The target is an ATP-binding cassette domain-containing protein from Lactobacillaceae: MAENIALGNLQQTSQDKIIWAANVAEISKDIEKWPDKYNTKISIDGTLSGGQQQRIAIARALLSSSKIIIFDEATSNLDVMTEQKVINNILQIPGKTFIFIAHRLKVAQQVKEVFVMQDGKIIEHGSHNALLKKHGQYYNFLYN

The starting binder is a nanobody (VHH), numbered sequentially along its chain: EVQLVESGGGLVQAGGSLRLSCVASGIKYPLYVAAWYRQPPGNERDWVATIEFDDPSYADSVKGRFTVSRDNAKNTLYLQMNSLEPEDTATYYCWDIWNKIWGQGTLVTVSS

Structure prediction before any mutation:
């Protein structure tokens, strides 16, 4: 049984903090359309899209007190515009380190450092622009 | 219409204290998620402190000397700066992370 990000559990988390996390994850408008809004309990058998599930998971991660947060394919089901908004919102949060593990290379354009992995090894690293100039494997992923 | 206004800057001797204020007006959300940055002369803006609801965070260079706090009733963010050093000389900016608004800055000069 999977538990949601405490959308129905307010004992340890203020509702304003939940609203903020949902806003950063670009899911607040969806939640506000639901009959119970932020008190909604989300079941595994629910009607949530893959993109809605991903944004709720992002919101849950943002409620963590951890200073390092890892997003493993966390935006793969989002359309391009929504993904850009979510990543931009996350990257504005100072004092935390965000690590994105992604197959989609659009995220790489927004981060300070990109690490390209092949066969379990880092084969290139640098900014998006620096890696483009090298015409290496990163370039080939974007244009081939 | 929507504004952040910093105040409390000025000239202070090394070892002294100042309290900066950042007052928000016309904002949609309270200053629940807000930060202080500073820009030393000729340098880039550096992060100083963040308050995320009730959870403060500090840059290593200011830990133990600076305290960030918030008064929601006044829509005001504070930075209490103690044991000031000449290296703390900068323009201090308030950043409202949730409402995505910068203040105009207030200058702090710490003389030796």
């Amino acid at each position: 049984m999977a538990e949601n990000i405490a959308l129905g559990n307010l004992q340890q988390t203020s509702q304003d903090k939940i609203i903020w996390a949902a806003n950063v994850a670009e899911i607040s408008k969806d939640i506000e359309k639901w009959p119970d809004k932020y008190n909604t309990k989300i079941s595994i058998d629910g009607t949530l899209s893959g993109g809605q599930q991903q944004r709720i998971a992002i919101a849950r991660a943002l409620l963590s007190s951890s200073k390092i947060i890892i997003f493993d394919e966390a935006t793969s089901n989002l359309d391009v515009m929504t993904e850009q908004k979510v990543i931009n919102n996350i990257l504005q949060i100072p004092g935390k380190t965000f690590i994105f593990i992604a197959h989609r290379l659009k995220v790489a354009q927004q981060v300070k450092e990109v690490f390209v992995m092949q066969d379990g090894k880092i084969i290139e690293h640098g900014s998006h622009n620096a890696l483009l100039k090298k015409h290496g494997q990163y370039y080939n992923f974007l244009y081939n | 219409e929507v504004q952040l206004v910093e105040s409390g800057g000025g000239l202070v001797q090394a070892g002294g204290s100042l309290r900066l204020s950042c007052v928000a007006s016309g904002i949609k959300y309270p200053l629940y998620v807000a930060a202080w940055y500073r820009q030393p002369p000729g340098n880039e803006r550096d992060w100083v402190a963040t308050i995320e609801f009730d959870d403060p965070s500090y840059a290593d260079s200011v830990k133990g000397r600076f305290t960030v706090s918030r008064d929601n009733a006044k829509n005001t963010l504070y930075l209490q700066m103690n044991s000031l050093e000449p290296e703390d000389t900068a323009t201090y900016y308030c950043w409202d992370i949730w409402n995505k608004i910068w203040g105009q800055g207030t200058l702090v000069t710490v003389s030796s």

The target site combines helical residues, including Asp16, Lys17, Ile19 and Trp20, with loop residues, including Ser14, Lys67 and Ile93 through Lys96. Every structure and outcome here is computed, and no binding has been measured. Each step changes the binder, building on the best design so far, the current lead.

## Step 1: positions 32 and 98

The changes are Tyr32 to His in CDR1 and Trp98 to Arg in CDR3. Tyr32 hydrogen-bonds to the target's Asp16, and Trp98 rests against its Ile19 and Trp20. Binding is expected to decrease sharply relative to the starting design. No reliable pose emerges. Arginine may suit that hydrophobic patch poorly, though neither change is isolated.

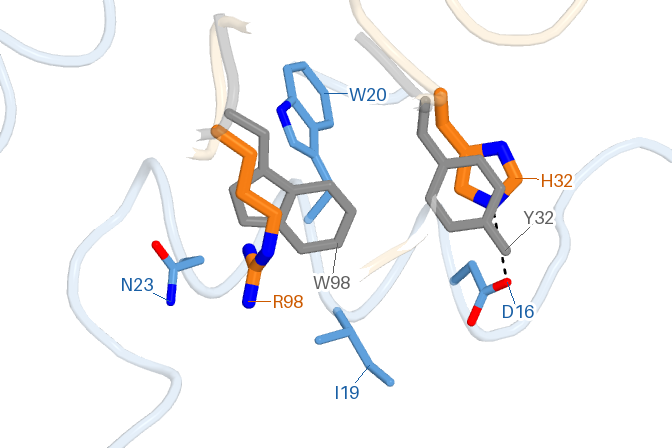
Tyr32 to His and Trp98 to Arg near Asp16, Ile19 and Trp20, with old side chains gray, new ones orange and target residues blue. Here and below, any dashes link polar atoms that lie close in one sampled model; only those that persist from model to model count as bonds in the text.

## Step 2: position 33

Val33 to Pro replaces a CDR1 residue touching the target's Trp20. The prediction places this variant far below the current lead. Its placement is uncertain, perhaps because proline restricts the backbone and removes an amide hydrogen.

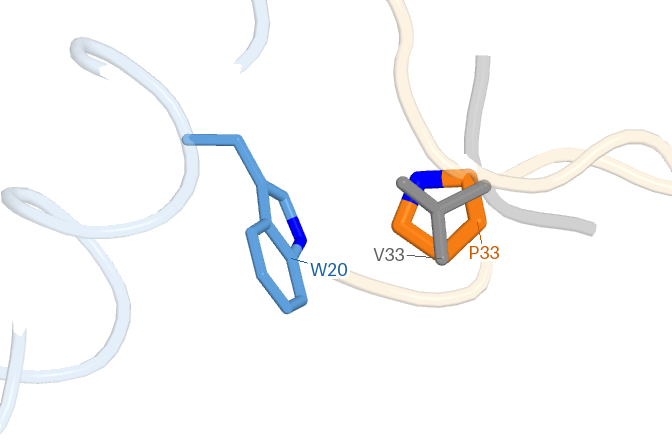
Val33 to Pro beside the target's Trp20.

## Step 3: positions 53 and 57

CDR2 takes Phe53 to Trp and Ser57 to Gln. Phe53 lies against the target's Asp16, Lys17 and Trp20, while Ser57 hydrogen-bonds to its Lys67. What follows is a large predicted impairment of binding. The model cannot settle on a complex, and either larger side chain could be responsible.

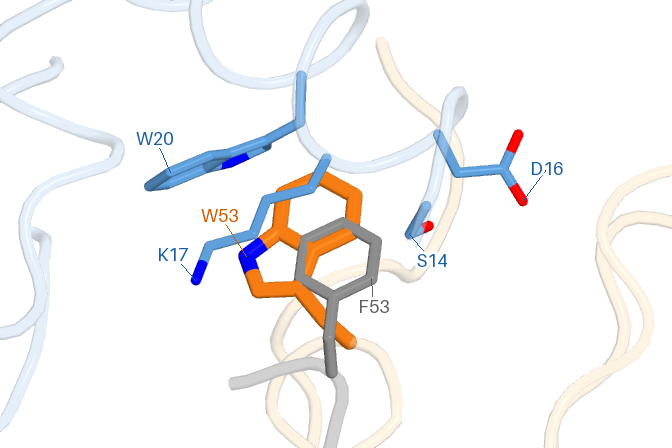
Phe53 to Trp near the target's Asp16, Lys17 and Trp20.

## Step 4: position 57

Ser57 to Pro removes the hydroxyl from the residue bonded to the target's Lys67. Modelled engagement fades markedly. No dependable pose remains, possibly because proline distorts this stretch of CDR2.

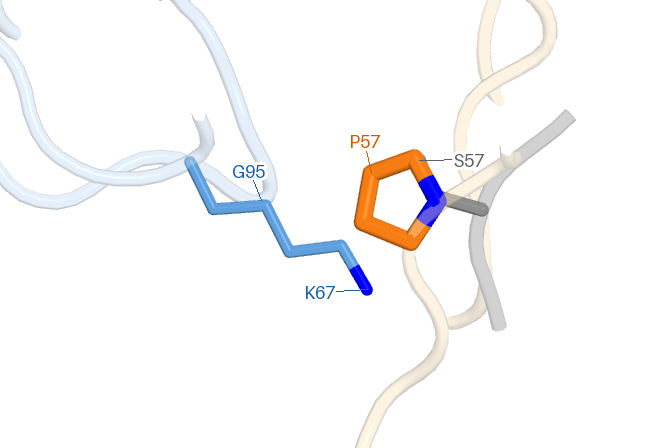
Ser57 to Pro near the target's Lys67 and Gly95.

## Step 5: positions 50, 53 and 95

Thr50 to Leu and Phe53 to Leu in CDR2 accompany Trp95 to Asp in CDR3. On the target, Thr50 touches Pro94, Phe53 meets Asp16, Lys17 and Trp20, and Trp95 only grazes Gln92. Binding is expected to fall steeply. Without a credible complex, the loss cannot be assigned to one change.

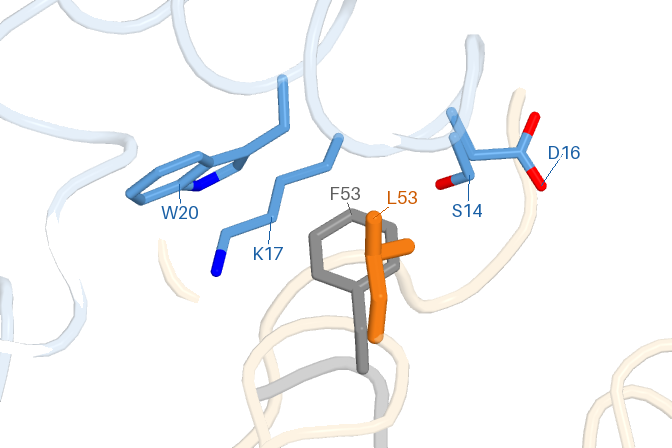
Phe53 to Leu near the target's Asp16, Lys17 and Trp20.

## Step 6: position 57

Ser57 to Glu puts an acid in place of the serine bonded to the target's Lys67. The computed ranking is far below the current lead. No convincing pose forms, so a nearby opposite charge appears insufficient here.

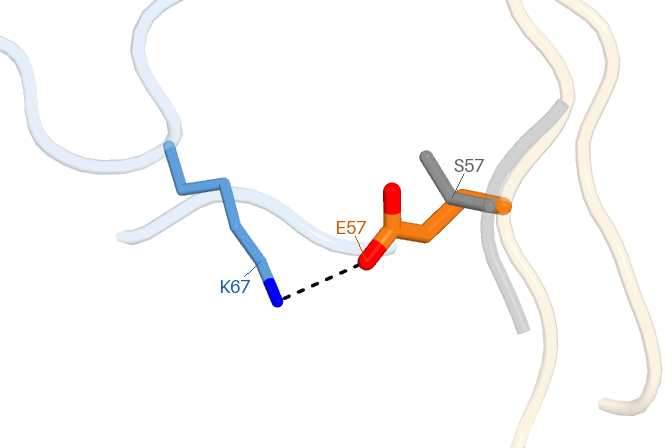
Ser57 to Glu beside the target's Lys67.

## Step 7: position 32

Tyr32 to Arg replaces the ring that touches and hydrogen-bonds to the target's Asp16. Predicted binding is enhanced, and this becomes the current lead. Arg32 forms a salt bridge with Asp16, and the binder's Tyr29 gains a hydrogen bond to the target's Asn23. Pairing with the exposed acid plausibly explains the gain.

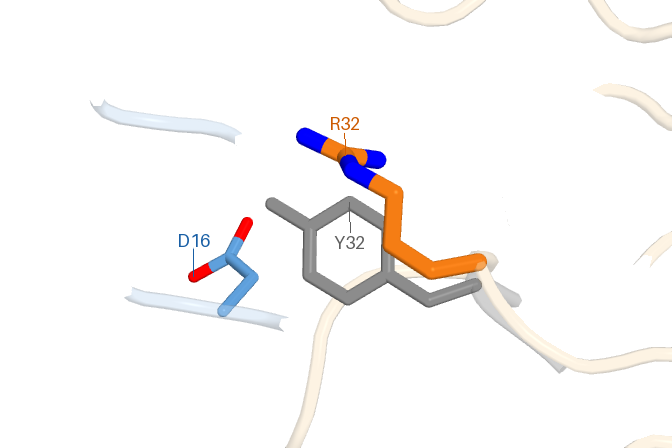
Tyr32 to Arg beside the target's Asp16.

## Step 8: positions 32 and 53

Arg32 to Leu comes with Phe53 to Asp. Arg32 pairs with the target's Asp16, and Phe53 contacts its Asp16, Lys17 and Trp20. Engagement is predicted to fade badly, and the pose is unresolved. Giving up the salt bridge and aromatic packing together may leave too little support.

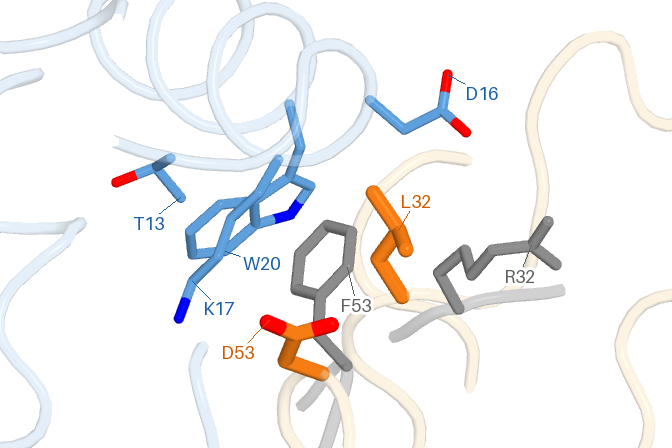
Arg32 to Leu and Phe53 to Asp near the target's Asp16, Lys17 and Trp20.

## Step 9: positions 52 and 53

CDR2 takes Glu52 to Leu and Phe53 to Asp. Glu52 forms a salt bridge with the target's Lys96, while Phe53 sits against its Asp16, Lys17 and Trp20. Binding is expected to increase, and both changes carry forward.

Leu52 nestles against the target's Trp20, Ile93 and Lys96, and Asp53 hydrogen-bonds to its Ser14 and touches Lys17. The binder's Thr50 gains a hydrogen bond to the target's Pro94 backbone, although Tyr29 and Ser57 lose theirs. Leucine probably supplies the hydrophobic packing that phenylalanine gives up, which could explain why Asp53 is tolerated here but not in step 8.

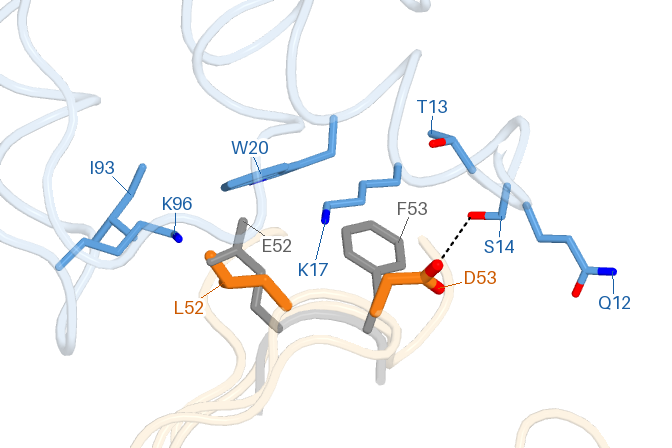
Glu52 to Leu and Phe53 to Asp among the target's Ser14, Lys17, Trp20, Ile93 and Lys96.

## Step 10: position 33

Val33 to Ala shortens a side chain touching the target's Trp20. The prediction puts it well below the current lead, with no trustworthy pose. Together with the proline result, this suggests that valine's branched shape matters.

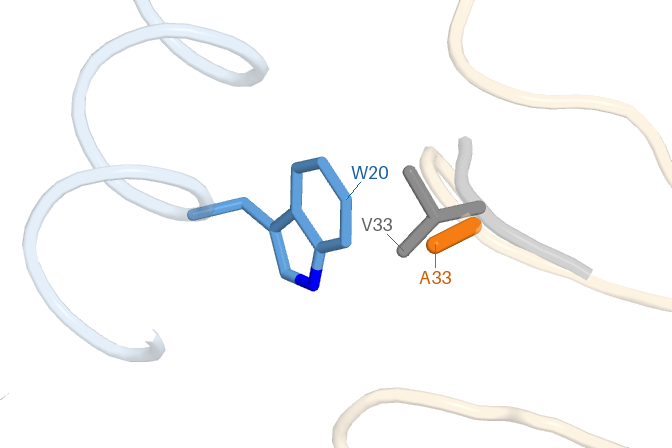
Val33 to Ala near the target's Trp20, laid onto the earlier design's pose.

## Step 11: position 50

Thr50 to Leu replaces a residue that touches the target's Pro94 and hydrogen-bonds to its backbone. Severe impairment of binding is predicted. The complex is poorly defined; leucine lacks the hydroxyl and may be too bulky. This change could also account for step 5.

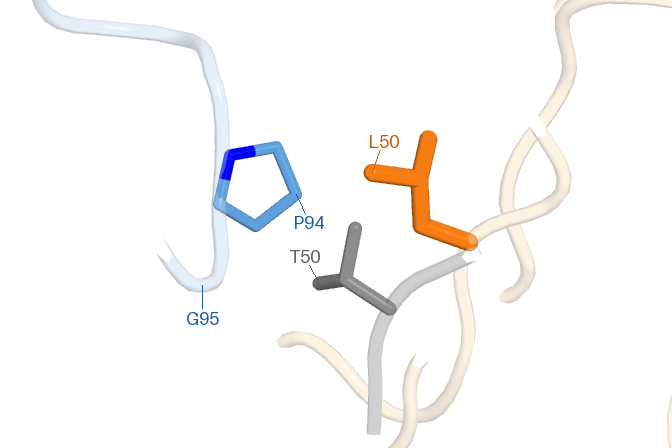
Thr50 to Leu beside the target's Pro94 and Gly95.

## Step 12: positions 30, 52 and 57

The changes are Pro30 to Lys in CDR1, Leu52 to Lys and Ser57 to Gly. On the target, Pro30 brushes Asp16, Leu52 contacts Trp20, Ile93 and Lys96, and Ser57 touches Lys67. Modelled engagement weakens greatly, leaving no reliable pose. Lys52 would bring positive charge to a hydrophobic spot flanked by lysines, one possible cause.

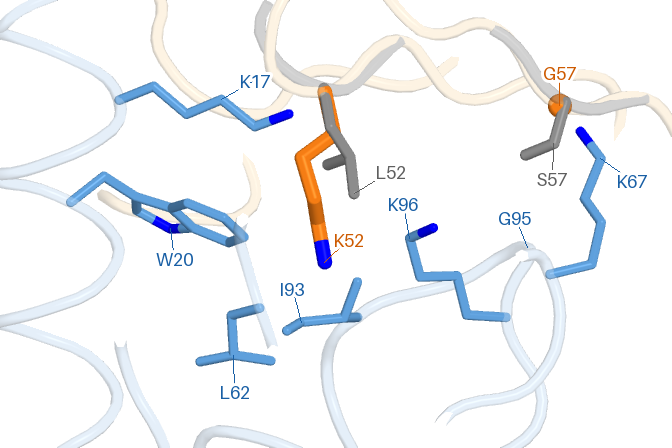
Leu52 to Lys and Ser57 to Gly near the target's Trp20, Lys67, Ile93 and Lys96, laid onto the earlier design's pose.

## Step 13: position 52

Leu52 to Tyr enlarges the side chain lying against the target's Trp20, Ile93 and Lys96. Binding is expected to drop substantially. The model finds no clear placement, suggesting that this space suits a compact aliphatic group better than a phenol ring.

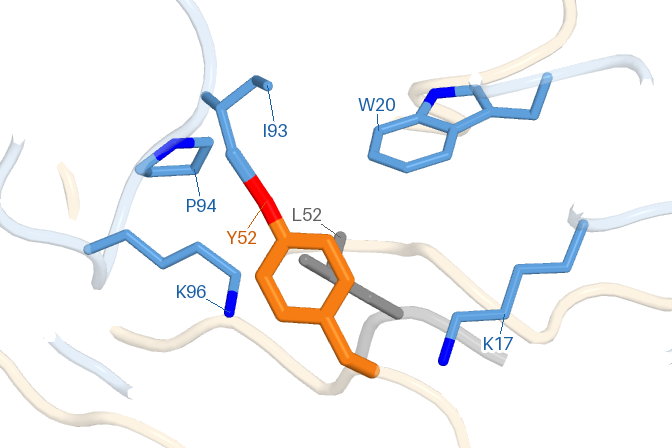
Leu52 to Tyr near the target's Trp20, Ile93 and Lys96.

## Step 14: positions 32, 56 and 57

Arg32 to Leu joins Pro56 to Ile and Ser57 to Leu in CDR2. Arg32 hydrogen-bonds to the target's Ser14 and pairs with its Asp16. Pro56 has a backbone hydrogen bond to the target's Lys67, which Ser57 also touches. The prediction places this variant above the current lead, and all three changes are kept.

Leu32 rests on the target's Asp16 and Lys17, and Leu57 on its Lys67, Gly95 and Lys96, while Ile56 has no lasting contact. The binder's Asp54 gains a salt bridge, and Leu52 a backbone hydrogen bond, with the target's Lys17. However, binder Trp98 loses contact with target Asp16, and binder Lys63 approaches the like-charged target Lys67. Packing along the lysines' hydrocarbon stems may outweigh the lost polar bonds, but no single change can be credited.

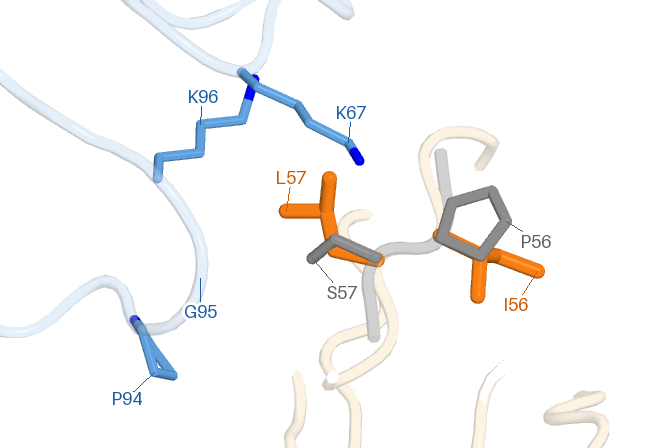
Pro56 to Ile and Ser57 to Leu near the target's Lys67, Gly95 and Lys96.

## Step 15: positions 29, 33 and 97

Tyr29 to Phe and Val33 to Gln in CDR1 accompany Ile97 to Tyr in CDR3. The old residues respectively graze the target's Asn23, touch its Trp20 and rest on its Pro94. Predicted binding suffers heavily, and the pose is uncertain. Losing Val33 is a plausible cause, given steps 2 and 10.

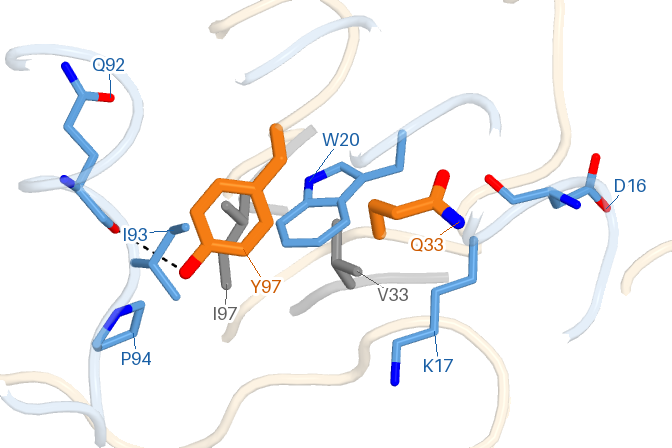
Val33 to Gln and Ile97 to Tyr near the target's Trp20 and Pro94.

## Step 16: positions 32, 50 and 98

The changes are Leu32 to Lys, Thr50 to Ile and Trp98 to Phe. On the target, Leu32 touches Asp16 and Lys17, Thr50 bonds to the Pro94 backbone, and Trp98 covers Ile19 and Trp20. Engagement is expected to fade strongly. No firm pose emerges. Losing threonine's hydroxyl would fit step 11, though the other changes may contribute.

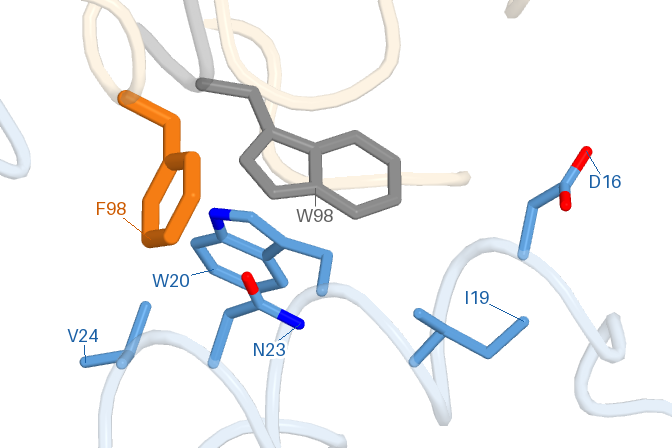
Trp98 to Phe near the target's Ile19 and Trp20, laid onto the earlier design's pose.

## What the target wants

The best design comes from step 14, with a confidently modelled interface and predicted binding far better than the start: EVQLVESGGGLVQAGGSLRLSCVASGIKYPLLVAAWYRQPPGNERDWVATILDDDILYADSVKGRFTVSRDNAKNTLYLQMNSLEPEDTATYYCWDIWNKIWGQGTLVTVSS

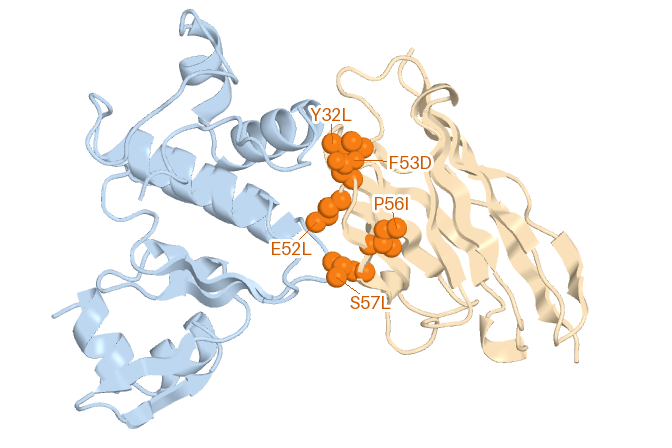
The final complex, with the target pale blue, the binder pale orange and side chains that differ from the start as orange spheres.

The predictions favor hydrophobic cover for the target's Trp20 from binder Val33, Leu52 and Trp98, and for its Pro94 from Tyr37, Trp47 and Ile97. Binder position 50 appears to need a small side chain that can hydrogen-bond, as threonine does.

Around this core, they favor the binder's Asp53, Asp54 and Asp55 facing the target's Ser14, Lys17 and Lys96, with leucine at binder position 57 lying along the target's lysines. Binder position 32 accepts arginine or, in the final context, leucine.

The predictions argue against replacing Val33 or Thr50, tyrosine at 52, and proline or glutamate at 57. Context matters too: Leu32 and Asp53 fare poorly together in step 8, yet both belong to the best design once the neighboring CDR2 residues have changed.